# Fitting a nanobody to the helices of a DUF86 protein

A surface that mixes hydrocarbon with charge poses a double problem: a binder must cover the greasy side chains without stripping water from polar groups that it cannot then pair. The site here, on a DUF86 domain-containing protein from Cyanophyceae, is such a surface. It is mostly helical, with leucines and isoleucines lying close to glutamines and acidic residues.

Target sequence: MPSREFELRIQDMLTEIEVVEDTVKDLNFETFAQNQQALRVILYGLAVIGEAVAKTIDELETQDSNIPWRQIRGLRNMVIHEYFRVDLVLIWQTIQEDLPMLKESLLHIQNNLRDTK

Starting nanobody: DVQLQESGGGLVQAGGSLRLSCAASGSLISFYRTGWWRQAPGKEREFVARITFLGFISLADSVKGRFTISIDSAENTLALQMNRLKPEDTAVYYCFAQSYSDYWGQGTQVTVSS

Structure prediction before any mutation:
């Protein structure tokens, strides 16, 4: 059975994805690119997601080995080491294309964990 | 300015396998989307497979279970492993990568004989 800590880390990732989604909800790329406050919220959220994956990667791969957990873990390094040089277009497209797929995968794992089967 | 070069196309019997490769002049991991499209004679170009920046994979329904897409970061190549090929897979296969601009390869012919 997965630990309580694993379940809490899944919830932490889902929470951060929702914060990022809410932050960009009314933005387009141009307004996003000029919004330093939104950018900092997003970078923090991506770093938290990457760190949560790093802490739980063995169990995440047990739950679903088809998800690119190792590359998602790399978000932490991208944010920490590339803070000043972060590519805004890349960040924007990650939010638009990758985060919805990660969210769906995490929800599926969360539902399976609470399933008595 | 990014250039894409496909290789690995050819003629193969139904049920066989081919591996397509796409070499890029720029780093593939810096694109938000890389993948493969194909165009059969007299048909519109259709989606085959895609990898996002974080590595999520999407495959067209017609190729799921038969085709595998991957990026080799060390070799800076995008690959399409095609197994259990069918005559309907016959097409020109195009590599693509997307950043600020869309980049397409010249295409490589895959012909599957019955």
């Amino acid at each position: 059975m997965p630990s309580r800590e694993f379940e809490l880390r899944i919830q932490d990732m889902l929470t951060e994805i929702e914060v990022v989604e809410d932050t960009v909800k009314d933005l387009n790329f141009e307004t996003f690119a000029q919004n330093q406050q939104a950018l900092r919220v997003i970078l923090y959220g991506l770093a938290v997601i990457g760190e949560a994956v790093a802490k739980t990667i063995d169990e995440l791969e047990t739950q679903d080995s088809n998800i690119p957990w190792r590359q998602i873990r790399g978000l932490r390094n991208m944010v920490i080491h590339e803070y000043f040089r972060v590519d805004l277009v890349l960040i924007w497209q990650t939010i638009q294309e990758d985060l919805p797929m990660l969210k769906e995968s995490l929800l599926h794992i969360q539902n399976n964990l609470r399933d008595t089967k | 300015d990014v250039q894409l070069q496909e290789s690995g196309g050819g003629l193969v019997q139904a049920g066989g396998s081919l591996r397509l490769s796409c070499a890029a002049s720029g780093s593939l991991i810096s694109f938000y989307r890389t993948g493969w499209w194909r165009q059969a004679p007299g048909k519109e170009r259709e989606f085959v497979a895609r990898i996002t920046f974080l590595g999520f994979i999407s495959l067209a329904d017609s190729v799921k279970g038969r085709f595998t897409i991957s990026i080799d970061s060390a070799e800076n190549t995008l690959a399409l492993q095609m197994n259990r090929l069918k005559p309907e897979d016959t097409a020109v296969y195009y590599c693509f990568a997307q950043s600020y601009s869309d980049y397409w390869g010249q295409g490589t012919q895959v012909t599957v004989s019955s």

Every structure and effect described here is computed, with outcomes reflecting how a model rates the predicted interface, and nothing is measured. Numbering runs sequentially along each chain, without an antibody scheme. Each step makes swaps in the incumbent, the best binder so far, and is compared with it.

## Step 1: Y32G

Binder Y32, in CDR1, lies against target V89 and Q93. With glycine there, the ranking is essentially unchanged, and the starting design stays. The ring's contacts go, but the backbones of binder G32 and S99 now hydrogen-bond to target Q93, which may offset the loss.

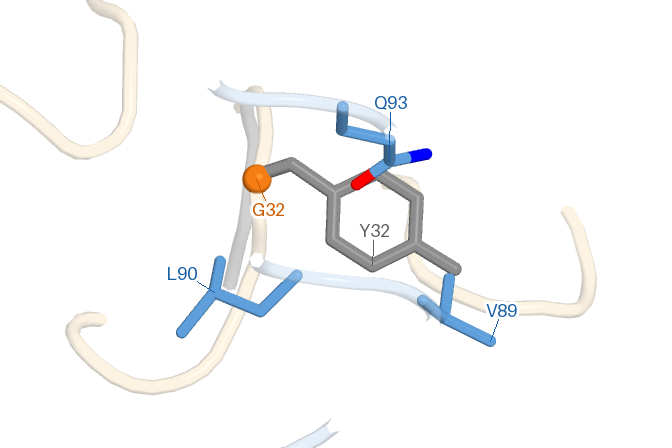
Y32G near target V89, L90 and Q93, with the old side chain gray, the new residue orange and the target blue. In every panel, a dashed line is a polar contact in that particular model; the description keeps to bonds found in a majority of the models.

## Step 2: T52N + L54A + S58T

In CDR2, T52 hydrogen-bonds to target D98, L54 nestles among target I72, L75, T94 and D98, and S58 grazes target M101. Predicted affinity is far lower, and the model cannot place the binder reliably. Alanine probably leaves the leucine's space unfilled, though the other swaps may share the blame.

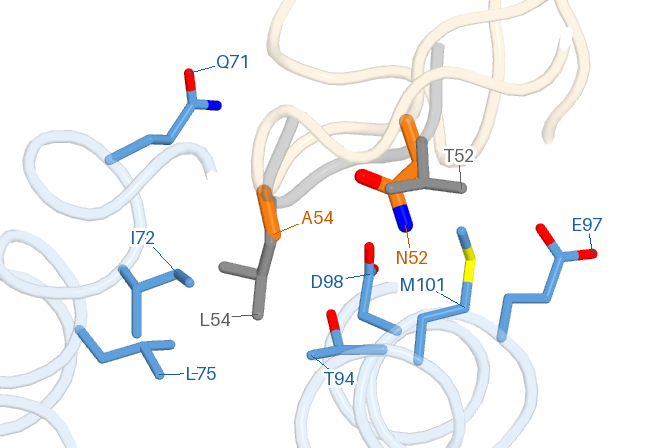
L54A and T52N, laid onto the earlier pose, near target I72, L75, T94 and D98.

## Step 3: G55Y + F56W + Y100Q

Binder G55 skims target P68, Q71 and D98, while F56 sits among target I67, P68, I72, D98, M101 and L102. In CDR3, Y100 rests on target V89. The variant ranks lower, with no dependable pose. Two enlarged neighbors could crowd CDR2, and glutamine is a poor partner for valine.

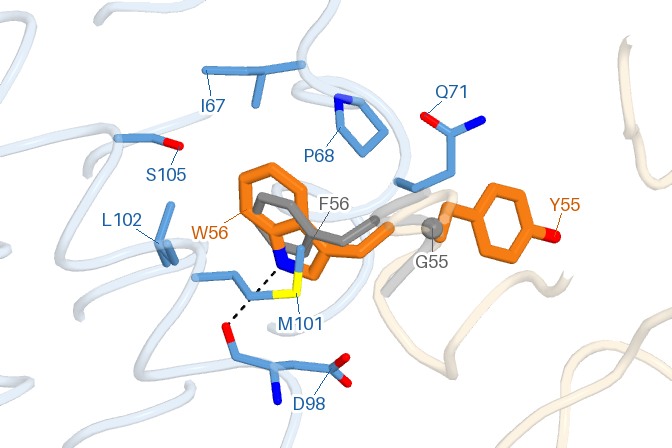
F56W and G55Y near target I67, P68, Q71, M101 and L102.

## Step 4: F56W + I57M + Y100F

Binder F56 occupies its mostly hydrophobic pocket, I57 has no consistent partner, and Y100 covers target V89. This combination also ranks lower, and its placement is uncertain. Tryptophan, shared with step 3, may be too large for the pocket, but it is not tested alone.

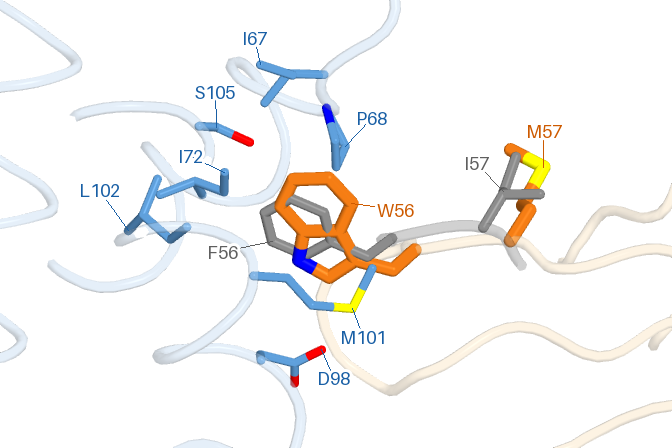
F56W and I57M near target I67, I72, M101 and L102.

## Step 5: Y32R + F53R + Q98R

Binder Y32 meets target V89 and Q93, and Q98 makes no lasting contact. F53 leans on target M78 and L90, its backbone hydrogen-bonding to target Q71. With three arginines, predicted affinity is lower. No reliable pose emerges to show which swap is responsible.

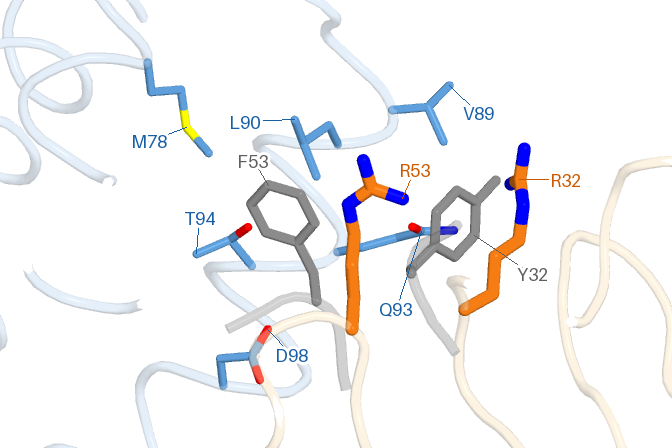
F53R and Y32R near target M78, V89, L90 and Q93.

## Step 6: Y32G + Q98R + Y100L

Binder Y32 and Y100 both touch target V89, Y32 also reaches target Q93, and Q98 is unengaged. The result ranks far higher and becomes the incumbent.

L100 contacts target F29 as well as V89, and the backbone of binder S99 hydrogen-bonds to target Q93. Binder G32 and R98 make only light contacts around target Q93 and E97. Since Y32G alone was neutral, the gain probably needs one or both CDR3 swaps. A compact leucine plausibly suits this greasy patch.

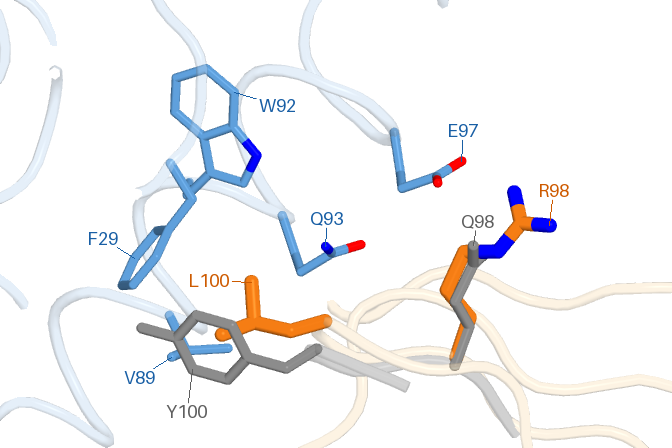
Y100L and Q98R near target F29, V89, Q93 and E97, with the old binder laid onto the new pose.

## Step 7: R33N + F53A + L54Y

Binder R33 forms a salt bridge with target E97, and F53 contacts target Q71, M78 and L90. L54 sits among target Q71, I72, L75, T94 and D98, with a backbone hydrogen bond to D98. The variant ranks lower.

N33 and A53 hardly reach the target, although binder R50 takes over the salt bridge. Y54 keeps the backbone bond but trades target Q71 and I72 for M78. Poorer CDR2 packing is a plausible cause.

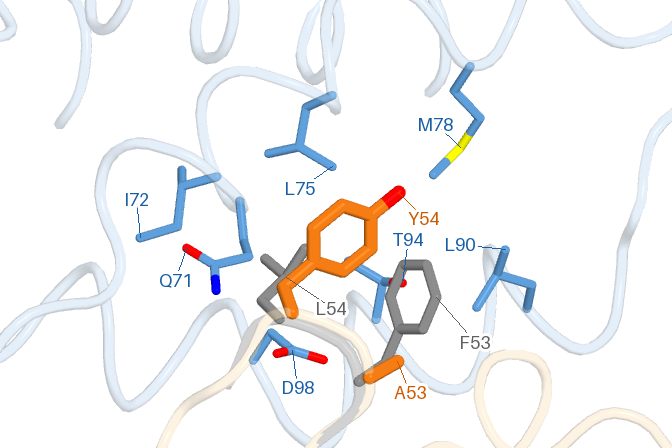
L54Y and F53A near target I72, L75, M78, L90 and D98.

## Step 8: S30T + F53L + L54S

Binder S30 brushes target L90, F53 lies on target M78 and L90, and L54 fills the space beside target I72 and L75. Predicted affinity is much lower, and the pose is unresolved. As in step 2, shrinking L54 is a suspect, here with a hydroxyl facing hydrocarbon.

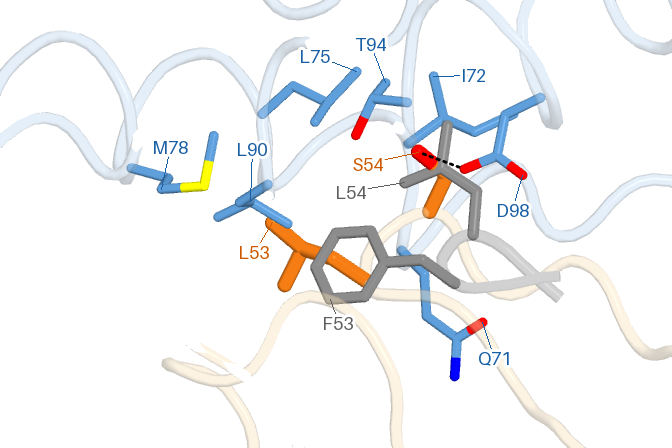
L54S and F53L near target I72, L75, M78 and L90.

## Step 9: G32S + R33W + F53S

Binder G32 lies lightly against target Q93, E97 and D98, R33 pairs with target E97, and F53 covers target M78 and L90. These swaps rank far lower and yield no trustworthy complex. Tryptophan brings bulk without charge to the glutamate, while serine offers little to L90, so either could contribute.

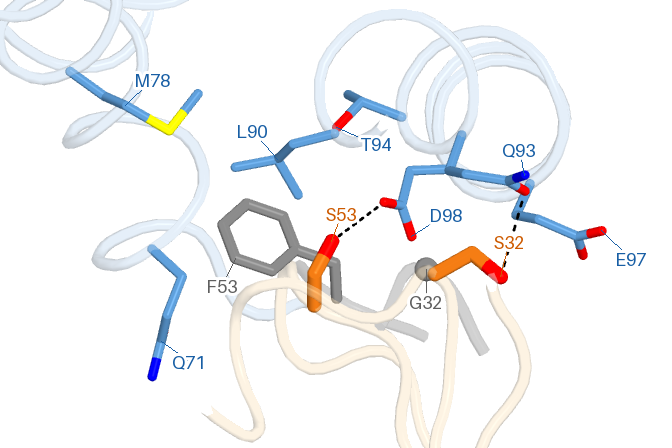
F53S and G32S near target M78, L90, Q93 and E97.

## Step 10: R33L + L54R + L100H

Binder R33 pairs with target E97, L54 contacts target I72, L75 and their neighbors, and L100 lies on target F29 and V89. Predicted affinity ends up far lower, with no convincing placement. All three swaps could be mismatches: hydrocarbon now faces an acid, and polar groups face greasy patches.

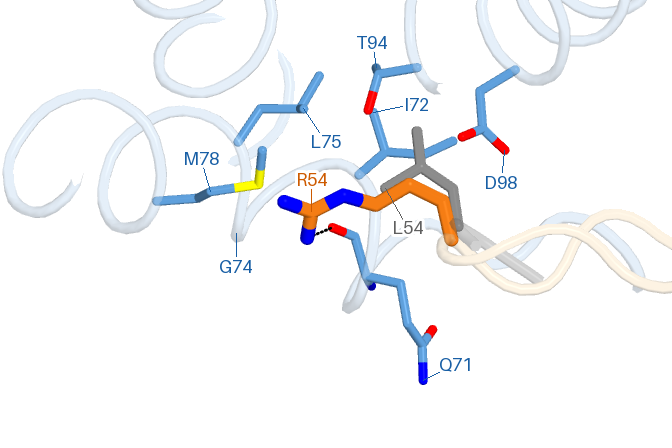
L54R near target I72, L75, T94 and D98.

## Step 11: F53R

Binder F53 touches target M78 and L90 and bonds to target Q71 through its backbone. Arginine alone ranks higher, giving a new incumbent.

R53 keeps L90, presumably through its aliphatic stem, but loses M78 and the Q71 bond, and binder L54 loses target T94. These contacts do not explain the gain. Positive charge may suit the acidic surroundings, though R53 forms no salt bridge. F53R and Q98R have now both appeared in improved designs, so step 5 may reflect Y32R or that particular combination.

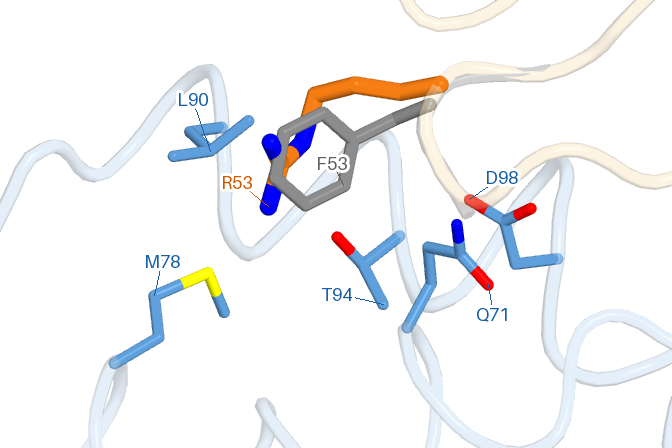
F53R near target Q71, M78, L90 and D98.

## Step 12: G32A + R53K + S99D

Binder G32 skims target Q93 and E97, R53 rests on target L90, and S99 grazes target Q93. The design ranks far lower and has no settled pose. Lysine preserves the charge, but aspartate adds an acid facing an already acidic site, and alanine may crowd a close backbone approach.

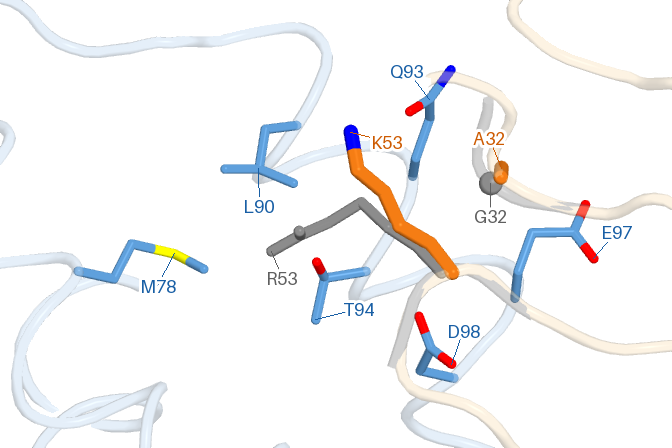
R53K and G32A near target L90, Q93, E97 and D98.

## Step 13: F31I + G32Y + F56M

Binder F31 has no regular partner, G32 lies near target Q93 and E97, and F56 fills the pocket around target I67, I72 and L102. Predicted affinity is far lower, leaving the pose in doubt. Methionine may fill that pocket less well than a flat ring, and tyrosine, tolerated at the start, may no longer fit.

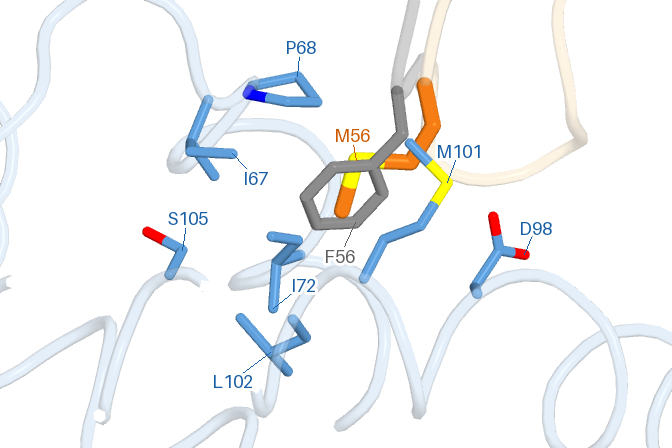
F56M near target I67, P68, I72, M101 and L102.

## Step 14: L54I + S58R + L100M

Binder L54 contacts target Q71 and L75 and hydrogen-bonds through its backbone to target D98. S58 brushes target M101, and L100 covers target F29 and V89. This variant ranks much lower.

M100 keeps both partners, while R58 finds none. I54 retains the packing and adds target P68, but the backbone bond disappears. Isoleucine branches close to the main chain and may disturb it, though the swap is not isolated.

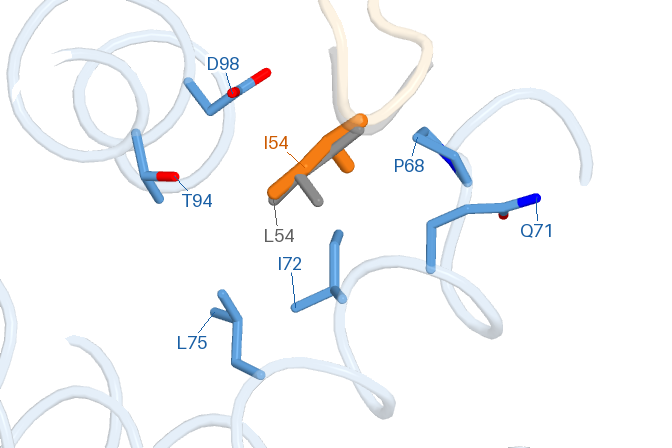
L54I near target P68, Q71, L75 and D98.

## Step 15: I29T + R33S + S58Q

Binder I29 just reaches target L90, R33 makes the salt bridge to target E97, and S58 grazes target M101. Predicted affinity is higher, and all three swaps carry forward.

S33 hydrogen-bonds to E97 while binder R50 supplies the salt bridge, giving the acid two complementary partners. Q58 lies more fully against M101, and T29 has no stable contact. R50 also stepped in during step 7, which ranked lower, so its bridge does not guarantee a gain.

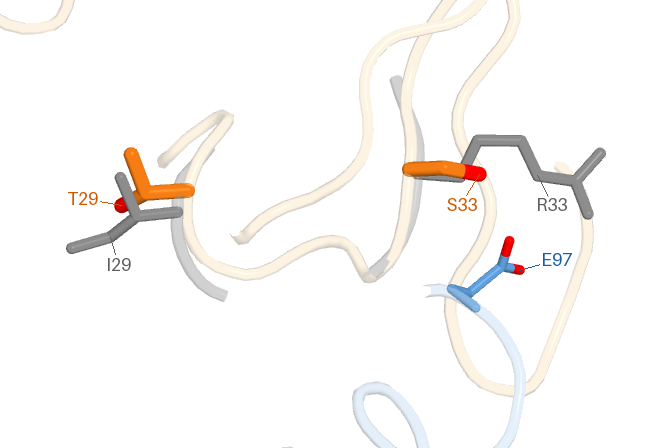
R33S and I29T with target E97.

## Step 16: R50L + R53M + F56W

Binder R50 pairs with target E97, R53 touches target L90, and F56 occupies its pocket beside target M101 and L102. The outcome is a far lower rank, without a credible pose. Removing two positive charges probably hurts at this acidic site, and tryptophan is again a suspect.

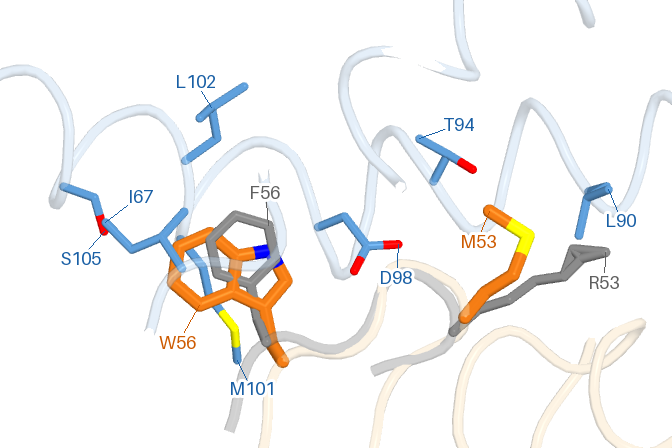
F56W and R53M near target I67, L90, M101 and L102.

## Step 17: G32A + L54Y + F56L

The backbones of binder G32 and L54 hydrogen-bond to target Q93 and D98, respectively. L54 also contacts target Q71 and L75, with F56 in the adjoining pocket. Predicted affinity is much lower, and the model settles on no placement. Reshaping both hydrophobic CDR2 side chains likely spoils their fit, and alanine may add crowding.

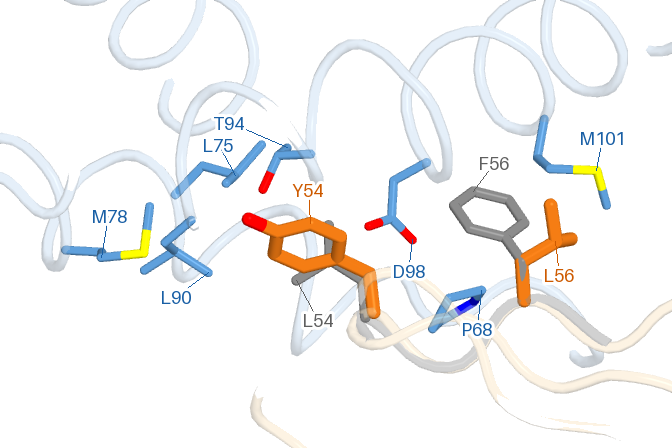
F56L and L54Y, laid onto the earlier pose, near target P68, L75, D98 and M101.

## Step 18: R50L + L54N + G55N

Binder R50 bridges to target E97, L54 meets target Q71, L75 and D98, and G55 skims target P68 and D98. The variant ranks far lower.

It also binds in a different modeled pose: N54 touches target T15 and hydrogen-bonds to target E18, L50 brushes target L8, and N55 has no partner. Losing both a salt bridge and a hydrophobic anchor may leave too little to hold the original site.

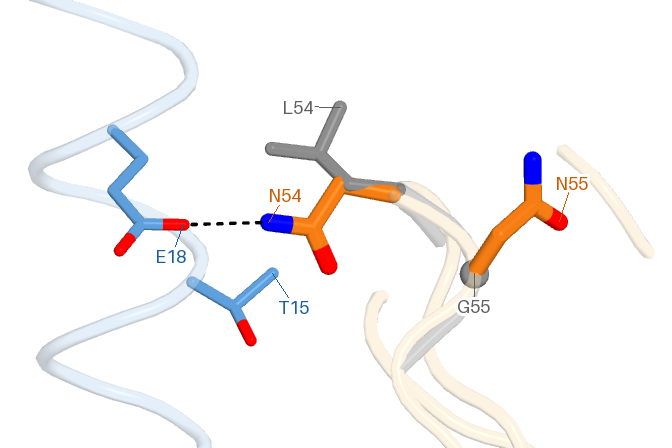
L54N and G55N near target T15 and E18, with the old binder laid onto the new pose.

## Step 19: R53P

Binder R53 rests against target L90. Proline alone makes predicted affinity far lower.

P53 contacts target Q93, E97 and D98 instead. Binder L54 regains target I72 and T94, and binder R98 forms a salt bridge with E97, but G32 loses its backbone bond to Q93. Proline removes a charge and constrains the loop, costs that apparently outweigh the added contacts.

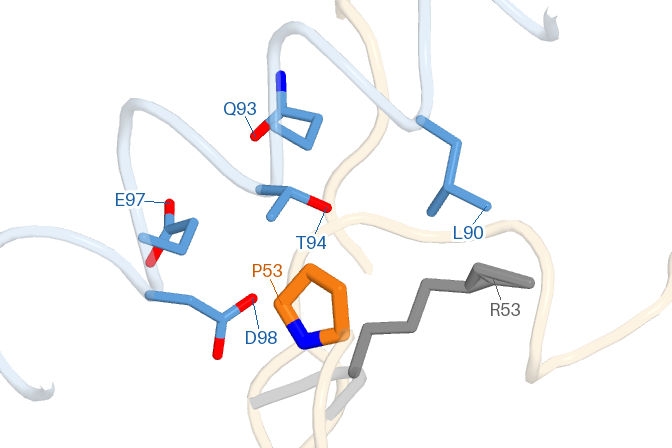
R53P near target L90, Q93, E97 and D98.

## The best design

The incumbent from step 15 is the best overall. It carries I29T + Y32G + R33S + F53R + S58Q + Q98R + Y100L, ranks far higher than the start, and has a confidently predicted interface.

Final nanobody: DVQLQESGGGLVQAGGSLRLSCAASGSLTSFGSTGWWRQAPGKEREFVARITRLGFIQLADSVKGRFTISIDSAENTLALQMNRLKPEDTAVYYCFARSLSDYWGQGTQVTVSS

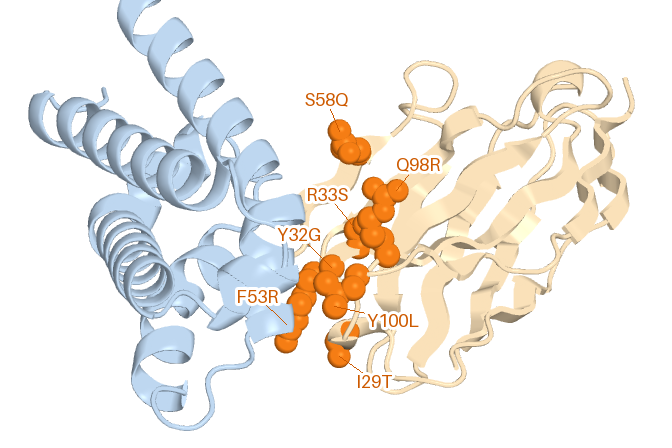
The final complex, with the target pale blue, the binder pale orange and side chains that differ from the start as orange spheres.

## What this target wants

The predictions favor a hydrophobic core in CDR2. Binder L54 meets target Q71 and L75, and binder F56 fills the pocket of target I67, P68, I72, M101 and L102. Every variant replacing either ranks lower, though always with other swaps present. At the edges, binder L100 covers target F29 and V89, and binder Q58 lies on target M101.

The polar groups call for specific partners. Target E97 takes a salt bridge from binder R50 and a hydrogen bond from binder S33. Target D98 bonds to binder T52 and the L54 backbone, while target Q93 bonds to the backbones of binder S30 and G32. At binder position 53, beside target L90, arginine is favored over phenylalanine and strongly over proline, both in single-swap comparisons.

The predictions thus argue against proline at binder position 53 and, more tentatively, against resizing L54 or F56, making L54 or L100 polar, removing R50, or restoring a side chain at position 32 in the improved design.